A review of nanobody variants against an Archaeoglobi DUF2240 domain-containing protein

The surface covered by the nanobody on this target, a DUF2240 domain-containing protein from Archaeoglobi, was made up of helices and neighbouring loops. It mixed hydrophobic isoleucines and phenylalanines with polar side chains and several glutamates.

Target sequence: MGFELEELLIEEKTIGERIIEEIAKKTGKNIQEIFSIISERQEKMANLLSFEVVALIVAKEAGLDISEYLKEVKKRIFDENSG

Starting nanobody (VHH) sequence: EVKLVESGGGLVQPGGSLRLSCAASGGTRALPLMGWYRQTPGKQRDLVADILGTFPLYYGDSVKGRFTISRDNTKNTVYLQMNSLKPEDTAVYYCARYNEGTGGRTLANVDYWGQGTQVTVSS

The two are predicted to dock like this:
């Protein structure tokens, strides 16, 4: 009872936050550094890809398995466009 | 729909402290990038600090070391703790949420603004 209530009171991290944290764990870089890397990559691509997609690219390049994150990003984008 | 409500502004003496709150309503998005801006009459809104989730990203040079941005995920609220306040900090402070599709942190990329809260340091 109490454990479930406490879990409901804690807001879940967004997909973007989780991807950035995983890159940080894998690379040893801090969050600000990773955010800058992704943002700069996005700008170099003329903002044609969303921040999340670019973040997944950076994560993949760092050696992370992005399969489940990719499914989540696709679902979220589909749900928002449908809604 | 995202809605931002600021509170905590007021009149304070130089050297004093205030804590601004920005209560956000609306669903979680892929990039929860939020910030505080301030504006004096006749000028553009200036970025004071911003935060990605619970991770602070930026502080303006004039506030670094005196102001702290934070977020409490359990309350969906972003805070700005303002210490050692100076008359130059007098402004209307606005909570901002950036466009979720971009990592760009510019005025043009702010999708949602609060109504603003006045901070006045000394009369």
């Amino acid at each position: 009872m109490g454990f479930e209530l406490e879990e409901l009171l804690i807001e879940e991290k967004t997909i973007g936050e989780r991807i950035i944290e995983e890159i940080a764990k894998k690379t040893g870089k801090n969050i600000q550094e990773i955010f800058s890397i992704i943002s700069e990559r996005q700008e170099k691509m003329a903002n044609l890809l969303s921040f999340e997609v670019v973040a997944l690219i950076v994560a993949k390049e760092a050696g992370l398995d992005i399969s489940e994150y990719l499914k989540e990003v696709k679902k979220r984008i589909f749900d928002e466009n449908s809604g | 729909e995202v809605k931002l409500v600021e509170s905590g502004g007021g009149l304070v003496q130089p050297g004093g402290s205030l804590r601004l709150s920005c209560a956000a309503s609306g669903g979680t998005r892929a990039l929860p990038l939020m910030g505080w801006y301030r504006q004096t009459p006749g000028k553009q809104r200036d970025l004071v600090a911003d935060i990605l989730g619970t991770f602070p990203l930026y502080y303006g040079d004039s506030v670094k070391g005196r102001f702290t941005i934070s977020r409490d995920n359990t309350k969906n609220t972003v805070y700005l703790q303002m210490n050692s306040l100076k008359p130059e900090d007098t402004a209307v402070y606005y909570c901002a949420r950036y466009n979720e599709g971009t990592g760009g942190r510019t005025l043009a990329n702010v999708d949602y603004w609060g109504q603003g809260t006045q901070v006045t340091v000394s009369s």

All structures and effects on binding were computed with a model, not measured. Residues are numbered sequentially along each chain, without an antibody numbering scheme. Each candidate was made from the best design so far and compared with it, and every swap was in the binder.

The first candidate, T54K in CDR2, was predicted to impair binding severely. Threonine had only grazed target Glu17, and with lysine the model found no reliable binding arrangement. A positive charge might seem suited to a neighbouring glutamate, but the longer side chain may not have fitted.

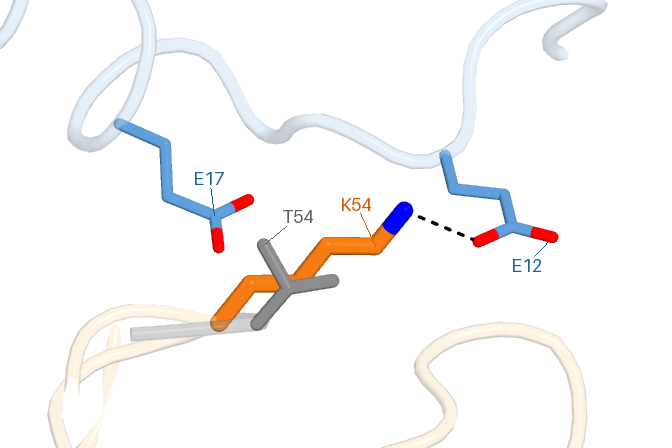
T54K is shown near target Glu12 and Glu17, with the old side chain in gray, the new one in orange and target residues in blue. These views use one predicted model apiece and draw its polar contacts as dashes; the text goes by what most predictions agree on, which may be fewer bonds.

T28D, in CDR1, underperformed by a wide margin in silico. Threonine had made no lasting contact with the target, yet the aspartate variant could not be placed with confidence. No lost contact explained this, although repulsion from the acidic surface nearby was a possibility.

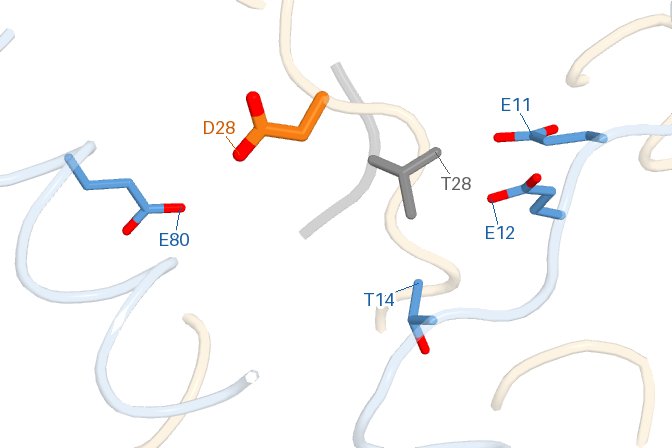
The T28D variant is laid onto the earlier design's pose, beside target Glu11, Glu12, Thr14 and Glu80.

With G53K in CDR2, predicted affinity was lower. Glycine had brushed against target Glu17, while lysine left the binder's position uncertain. As at position 54, adding a positive charge near that glutamate brought no benefit.

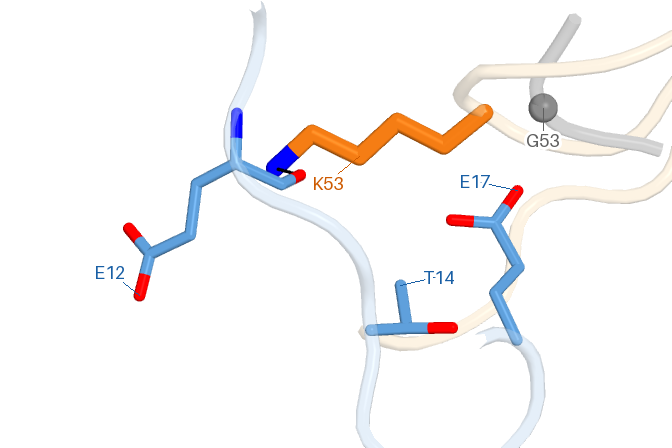
G53K is shown with target Glu12, Thr14 and Glu17.

G53F, at the same position, left predicted affinity about the same. The ring lay against target Gly16, Glu17 and Ile20, and the binder shifted. Its Leu52 reached target Phe51, and its Thr54 and Phe55 engaged target Glu17. In exchange, binder Leu31 left target Phe51, and binder Pro32 left target Thr14 and Glu17. There was evidently room for a large residue, but gains in CDR2 appeared to be offset by losses in CDR1. The swap was not kept.

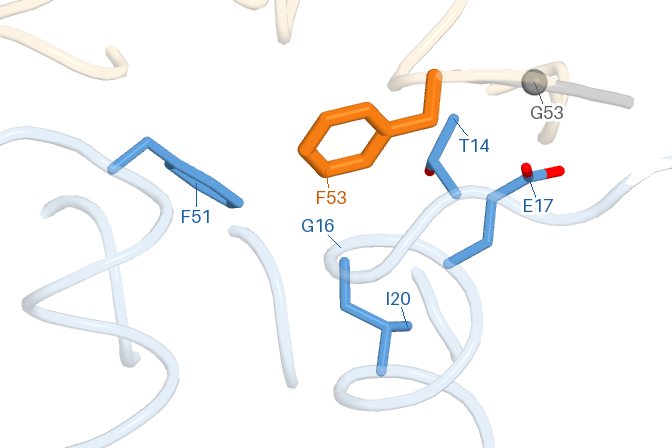
G53F is shown with target Thr14, Gly16, Glu17, Ile20 and Phe51.

The CDR3 charge reversal E100R gave a much lower predicted affinity. Glutamate had no consistent partner on the target, and arginine yielded no dependable complex, so the contacts did not account for the result. One possible cause was repulsion from nearby target Arg76.

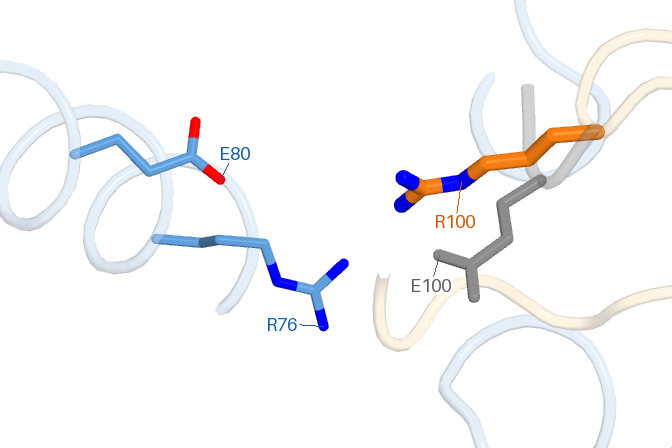
E100R is shown with target Arg76 and Glu80.

The next candidate combined L31S in CDR1 with L57G in CDR2 and strongly underperformed in silico. Binder Leu31 had rested on target Phe51, and binder Leu57 on target Gln32 and Phe35. Without them the model could not settle on a pose. Loss of hydrophobic packing was the likely reason, though the effects of the two swaps could not be separated.

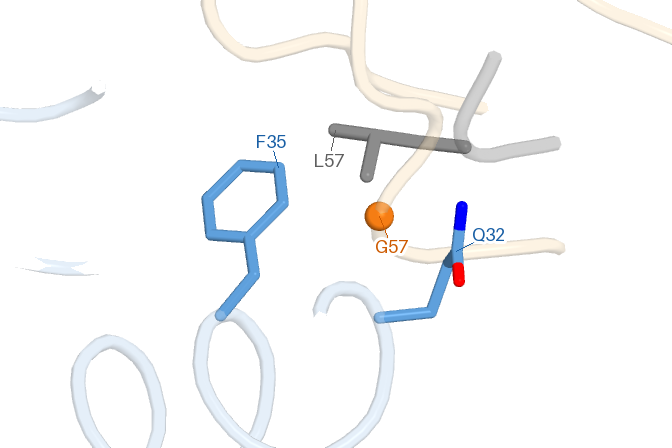
L57G is shown with target Gln32 and Phe35.

R29F, in CDR1, was predicted to impair binding greatly. Arginine had made only glancing contact with target Thr14, too little to explain why the phenylalanine variant had no convincing placement. Its positive charge may have complemented this glutamate-rich surface even without a steady salt bridge.

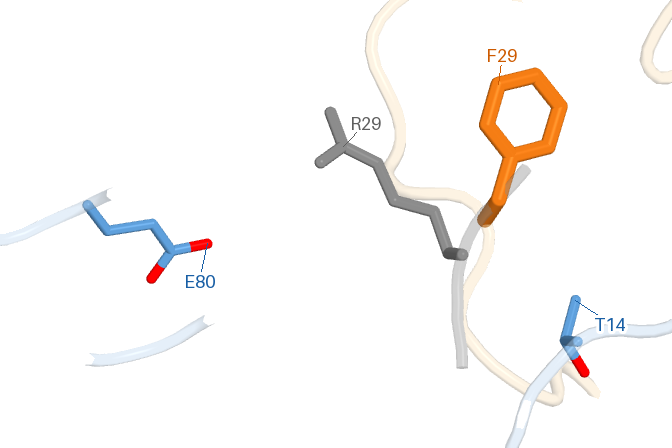
R29F is shown with target Thr14 and Glu80.

G101Y, in CDR3, was predicted to improve binding. Glycine had used its backbone to hydrogen-bond with target Gln42 and the backbone of target Phe51. Tyrosine retained the Gln42 bond and added packing against target Leu48, Leu49 and Ser50. The pose shifted, bringing binder Leu31 onto target Gly16, Glu17 and Ile20, while binder Pro32 lost target Thr14 and Glu17 and binder Leu52 lost target Phe35. The newly buried surface probably outweighed those losses, and this candidate replaced the start as the best design so far.

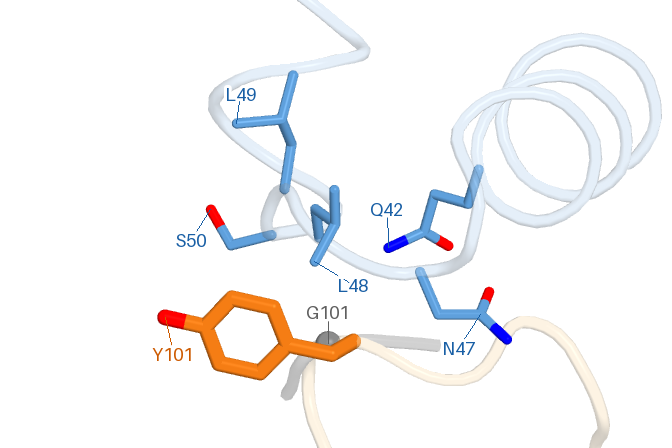
G101Y is shown with target Gln42, Asn47, Leu48, Leu49 and Ser50, with the old binder laid onto the new pose.

On that background, L31R made predicted affinity far lower. Leucine had nestled among target Gly16, Glu17, Ile20 and Phe51, whereas arginine formed a salt bridge with Glu17. As the binder moved, its Leu52 regained target Phe35, but its Thr54 and Asn73 lost contacts with target Glu17 and its Phe55 left target Ile20. A charge pair was apparently poor compensation for the packing on this largely hydrophobic patch.

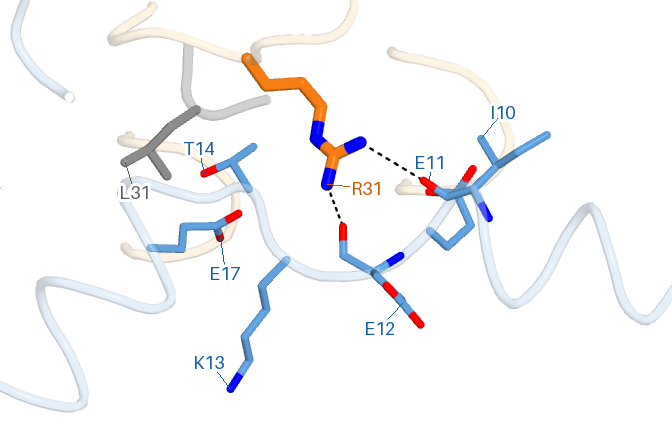
L31R is shown with target Ile10 through Thr14 and Glu17, with the old binder laid onto the new pose.

The CDR2 swap L57W underperformed heavily in silico. Leucine had fitted against target Ile31 and Phe35, with its backbone hydrogen-bonded to target Gln32. Tryptophan gave no trustworthy pose. Although also hydrophobic, its broad, rigid ring may have been too large for that part of the helix.

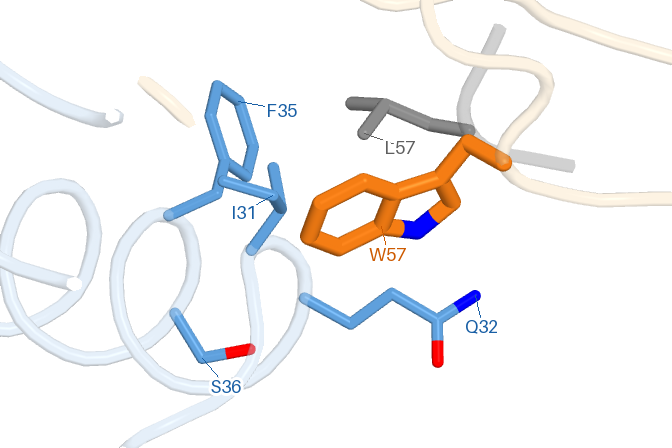
L57W is shown with target Ile31, Gln32, Phe35 and Ser36.

With A30S in CDR1, predicted affinity was higher. Alanine had only skimmed target Thr14 and Glu52. Serine hydrogen-bonded to target Thr14 through its backbone, and to target Glu52 and the backbone of target Gly16 through its hydroxyl. Binder Arg29 also gained a salt bridge with target Glu80, and binder Leu52 returned to target Phe35. The hydroxyl seemed to satisfy nearby polar groups while adding little bulk. A30S was carried forward alongside G101Y.

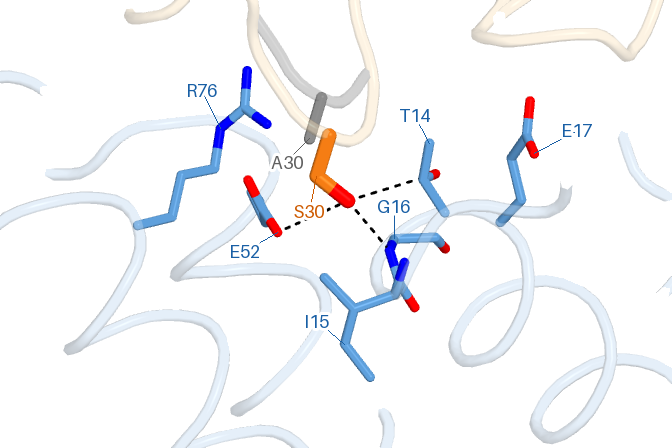
A30S is shown with target Thr14 through Glu17, Glu52 and Arg76.

T54Y was predicted to impair binding sharply. By this stage binder Thr54 lay against target Glu17 and hydrogen-bonded to it through both backbone and side chain. With tyrosine, the complex was no longer well defined. Together with the lysine result, this suggested that the position needed a short side chain with its hydroxyl close to the backbone.

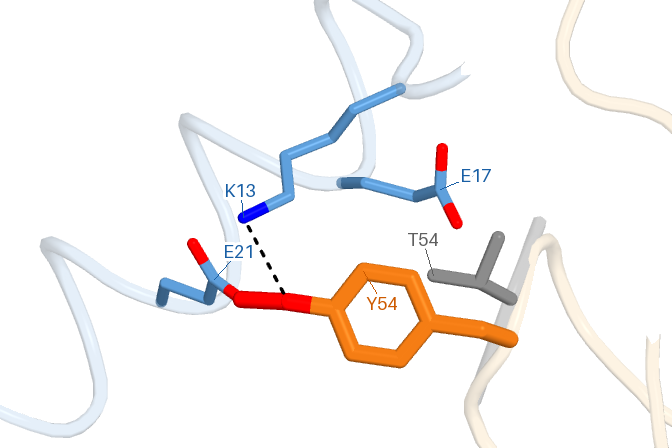
T54Y is shown with target Lys13, Glu17 and Glu21.

Y101E left predicted affinity far below that of the best design so far. Tyrosine had covered target Leu48, Leu49 and Ser50, and the glutamate variant could not be positioned reliably. The swap probably both removed useful ring packing and put a charge where it was costly to bury.

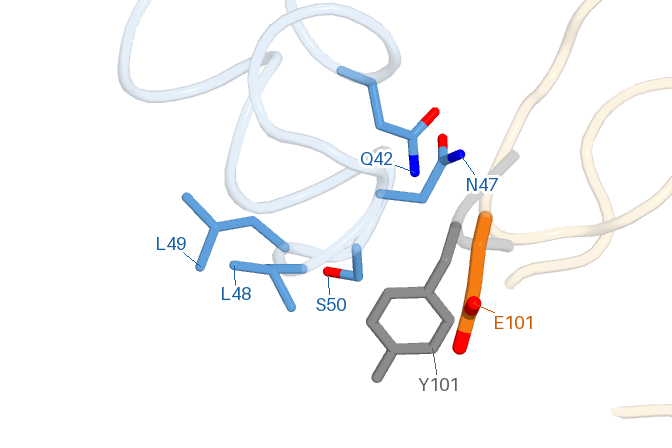
Y101E is shown with target Gln42, Asn47, Leu48, Leu49 and Ser50.

The candidate carrying R29K underperformed in silico. Arginine's salt bridge with target Glu80 gave way to a faint contact between lysine and target Thr14, and binder Ser30 lost its bond to the backbone of target Gly16. Charge alone seemed insufficient, perhaps because arginine reaches farther and offers more hydrogen-bond donors.

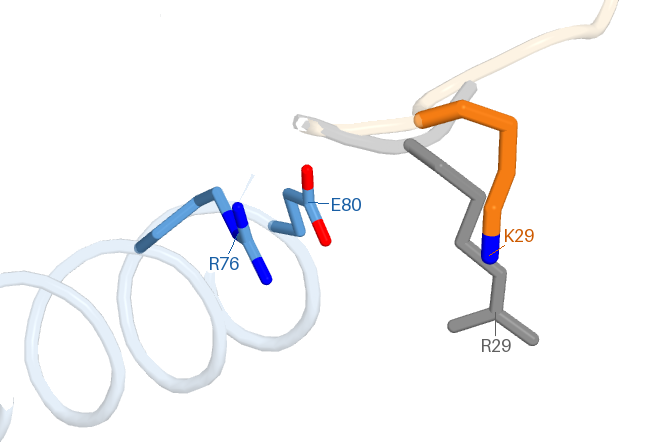
R29K is shown with target Arg76 and Glu80.

L33R in CDR1 and F55Y in CDR2, made together, outperformed the best design so far in silico. Arginine leaned on target Phe35 as leucine had. Tyrosine kept the ring's contacts with target Glu17, Glu21 and Ile31, gave up Ile20 and added a hydrogen bond to Glu21.

The binder also shifted, so that its Arg29 and Leu31 formed backbone-to-backbone hydrogen bonds with target Glu12, and its Leu31 met target Glu11. This cost binder Arg29 its salt bridge with target Glu80, and binder Ser30 its bonds to target Thr14 and Gly16. The new hydroxyl, the added positive charge and the backbone pairing could each have helped, but neither swap was tested alone. Both were kept.

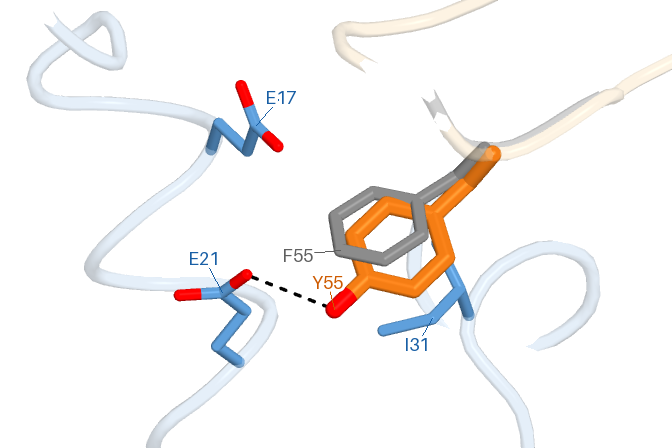
F55Y is shown with target Glu17, Glu21 and Ile31, with the old binder laid onto the new pose.

Pairing T28V with R33G in CDR1 led to much lower predicted affinity. Binder Thr28 had been in marginal contact with target Glu11, while binder Arg33 had rested on target Phe35. The variant had no credible binding geometry. Glycine would have removed that packing and might have loosened the loop, but valine could also have contributed, since the earlier swap at position 28 had fared poorly too.

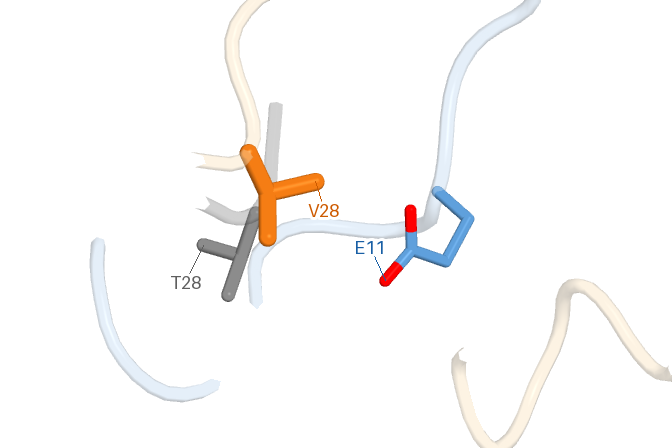
T28V is shown near target Glu11, with the variant laid onto the earlier design's pose.

L52Y, in CDR2, was predicted to impair binding. Leucine had contacted target Glu17, while tyrosine spread across target Gly16, Glu17, Ile20, Phe35 and Phe51. In the altered pose, binder Glu100 gained backbone hydrogen bonds to target Gln42 and Phe51, and binder Tyr101 reached target Leu49. However, binder Arg29 and Leu31 lost their backbone pairing with target Glu12, and Leu31 came off target Glu11. The broader packing apparently did not repay the loss of that hold on the loop, and the swap was dropped.

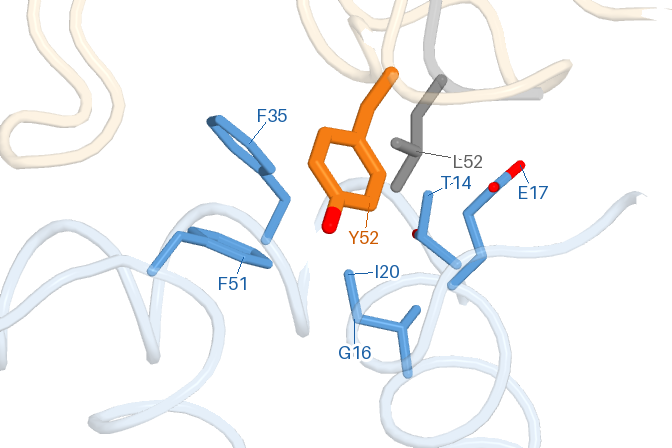
L52Y is shown with target Thr14, Gly16, Glu17, Ile20, Phe35 and Phe51.

The best design overall carried A30S, L33R, F55Y and G101Y. It far outperformed the starting nanobody in silico, and its interface was predicted with moderate confidence.

Final nanobody sequence: EVKLVESGGGLVQPGGSLRLSCAASGGTRSLPRMGWYRQTPGKQRDLVADILGTYPLYYGDSVKGRFTISRDNTKNTVYLQMNSLKPEDTAVYYCARYNEYTGGRTLANVDYWGQGTQVTVSS

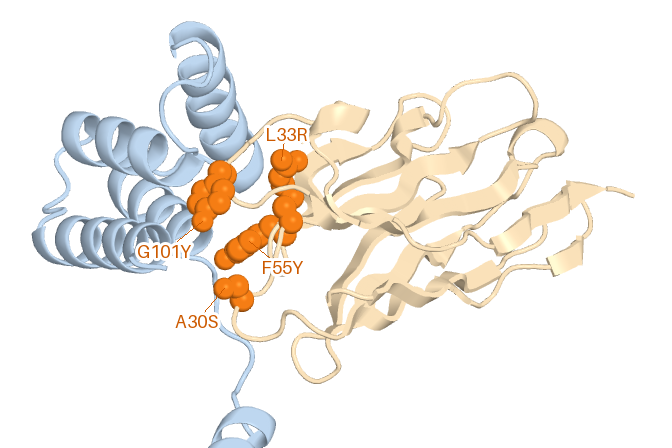
The whole final complex is shown with the target in pale blue, the binder in pale orange and the side chains that differ from the start as orange spheres.

Taken together, the predictions favoured a binder that engaged this target with all three CDRs. In CDR3 they preferred tyrosine at position 101 to glycine or glutamate. In the final complex it lay against target Ser50, Arg76 and Glu80 and hydrogen-bonded to the latter two, while its backbone bonded to target Gln42 and Phe51. Beside it, binder Glu100 formed a salt bridge with target Arg76, and the backbone of binder Gly103 bonded to target Ser39 and Gln42.

In CDR1 the predictions favoured Arg29 and Leu31, which ended up paired with the backbone of target Glu12, with the arginine also forming a salt bridge to that residue. A small hydroxyl side chain helped at position 30, although its bonds did not persist after the later shift. In CDR2 they favoured compact Thr54 and medium-sized leucines at positions 52 and 57, the first against target Glu17 and the second against target Gln32 and Phe35. Binder Arg33 on target Phe35 and binder Tyr55 at target Glu21 were supported only as a pair.

The predictions argued against bulkier residues at binder positions 52, 54 and 57, acidic residues at 28 and 101, and replacing Arg29. Despite the target's many glutamates, they also disfavoured new positive charges at binder positions 31, 53, 54 and 100. Close fit and well-placed hydrogen bonds appeared to be better guides to this surface than opposite charge or added contact alone.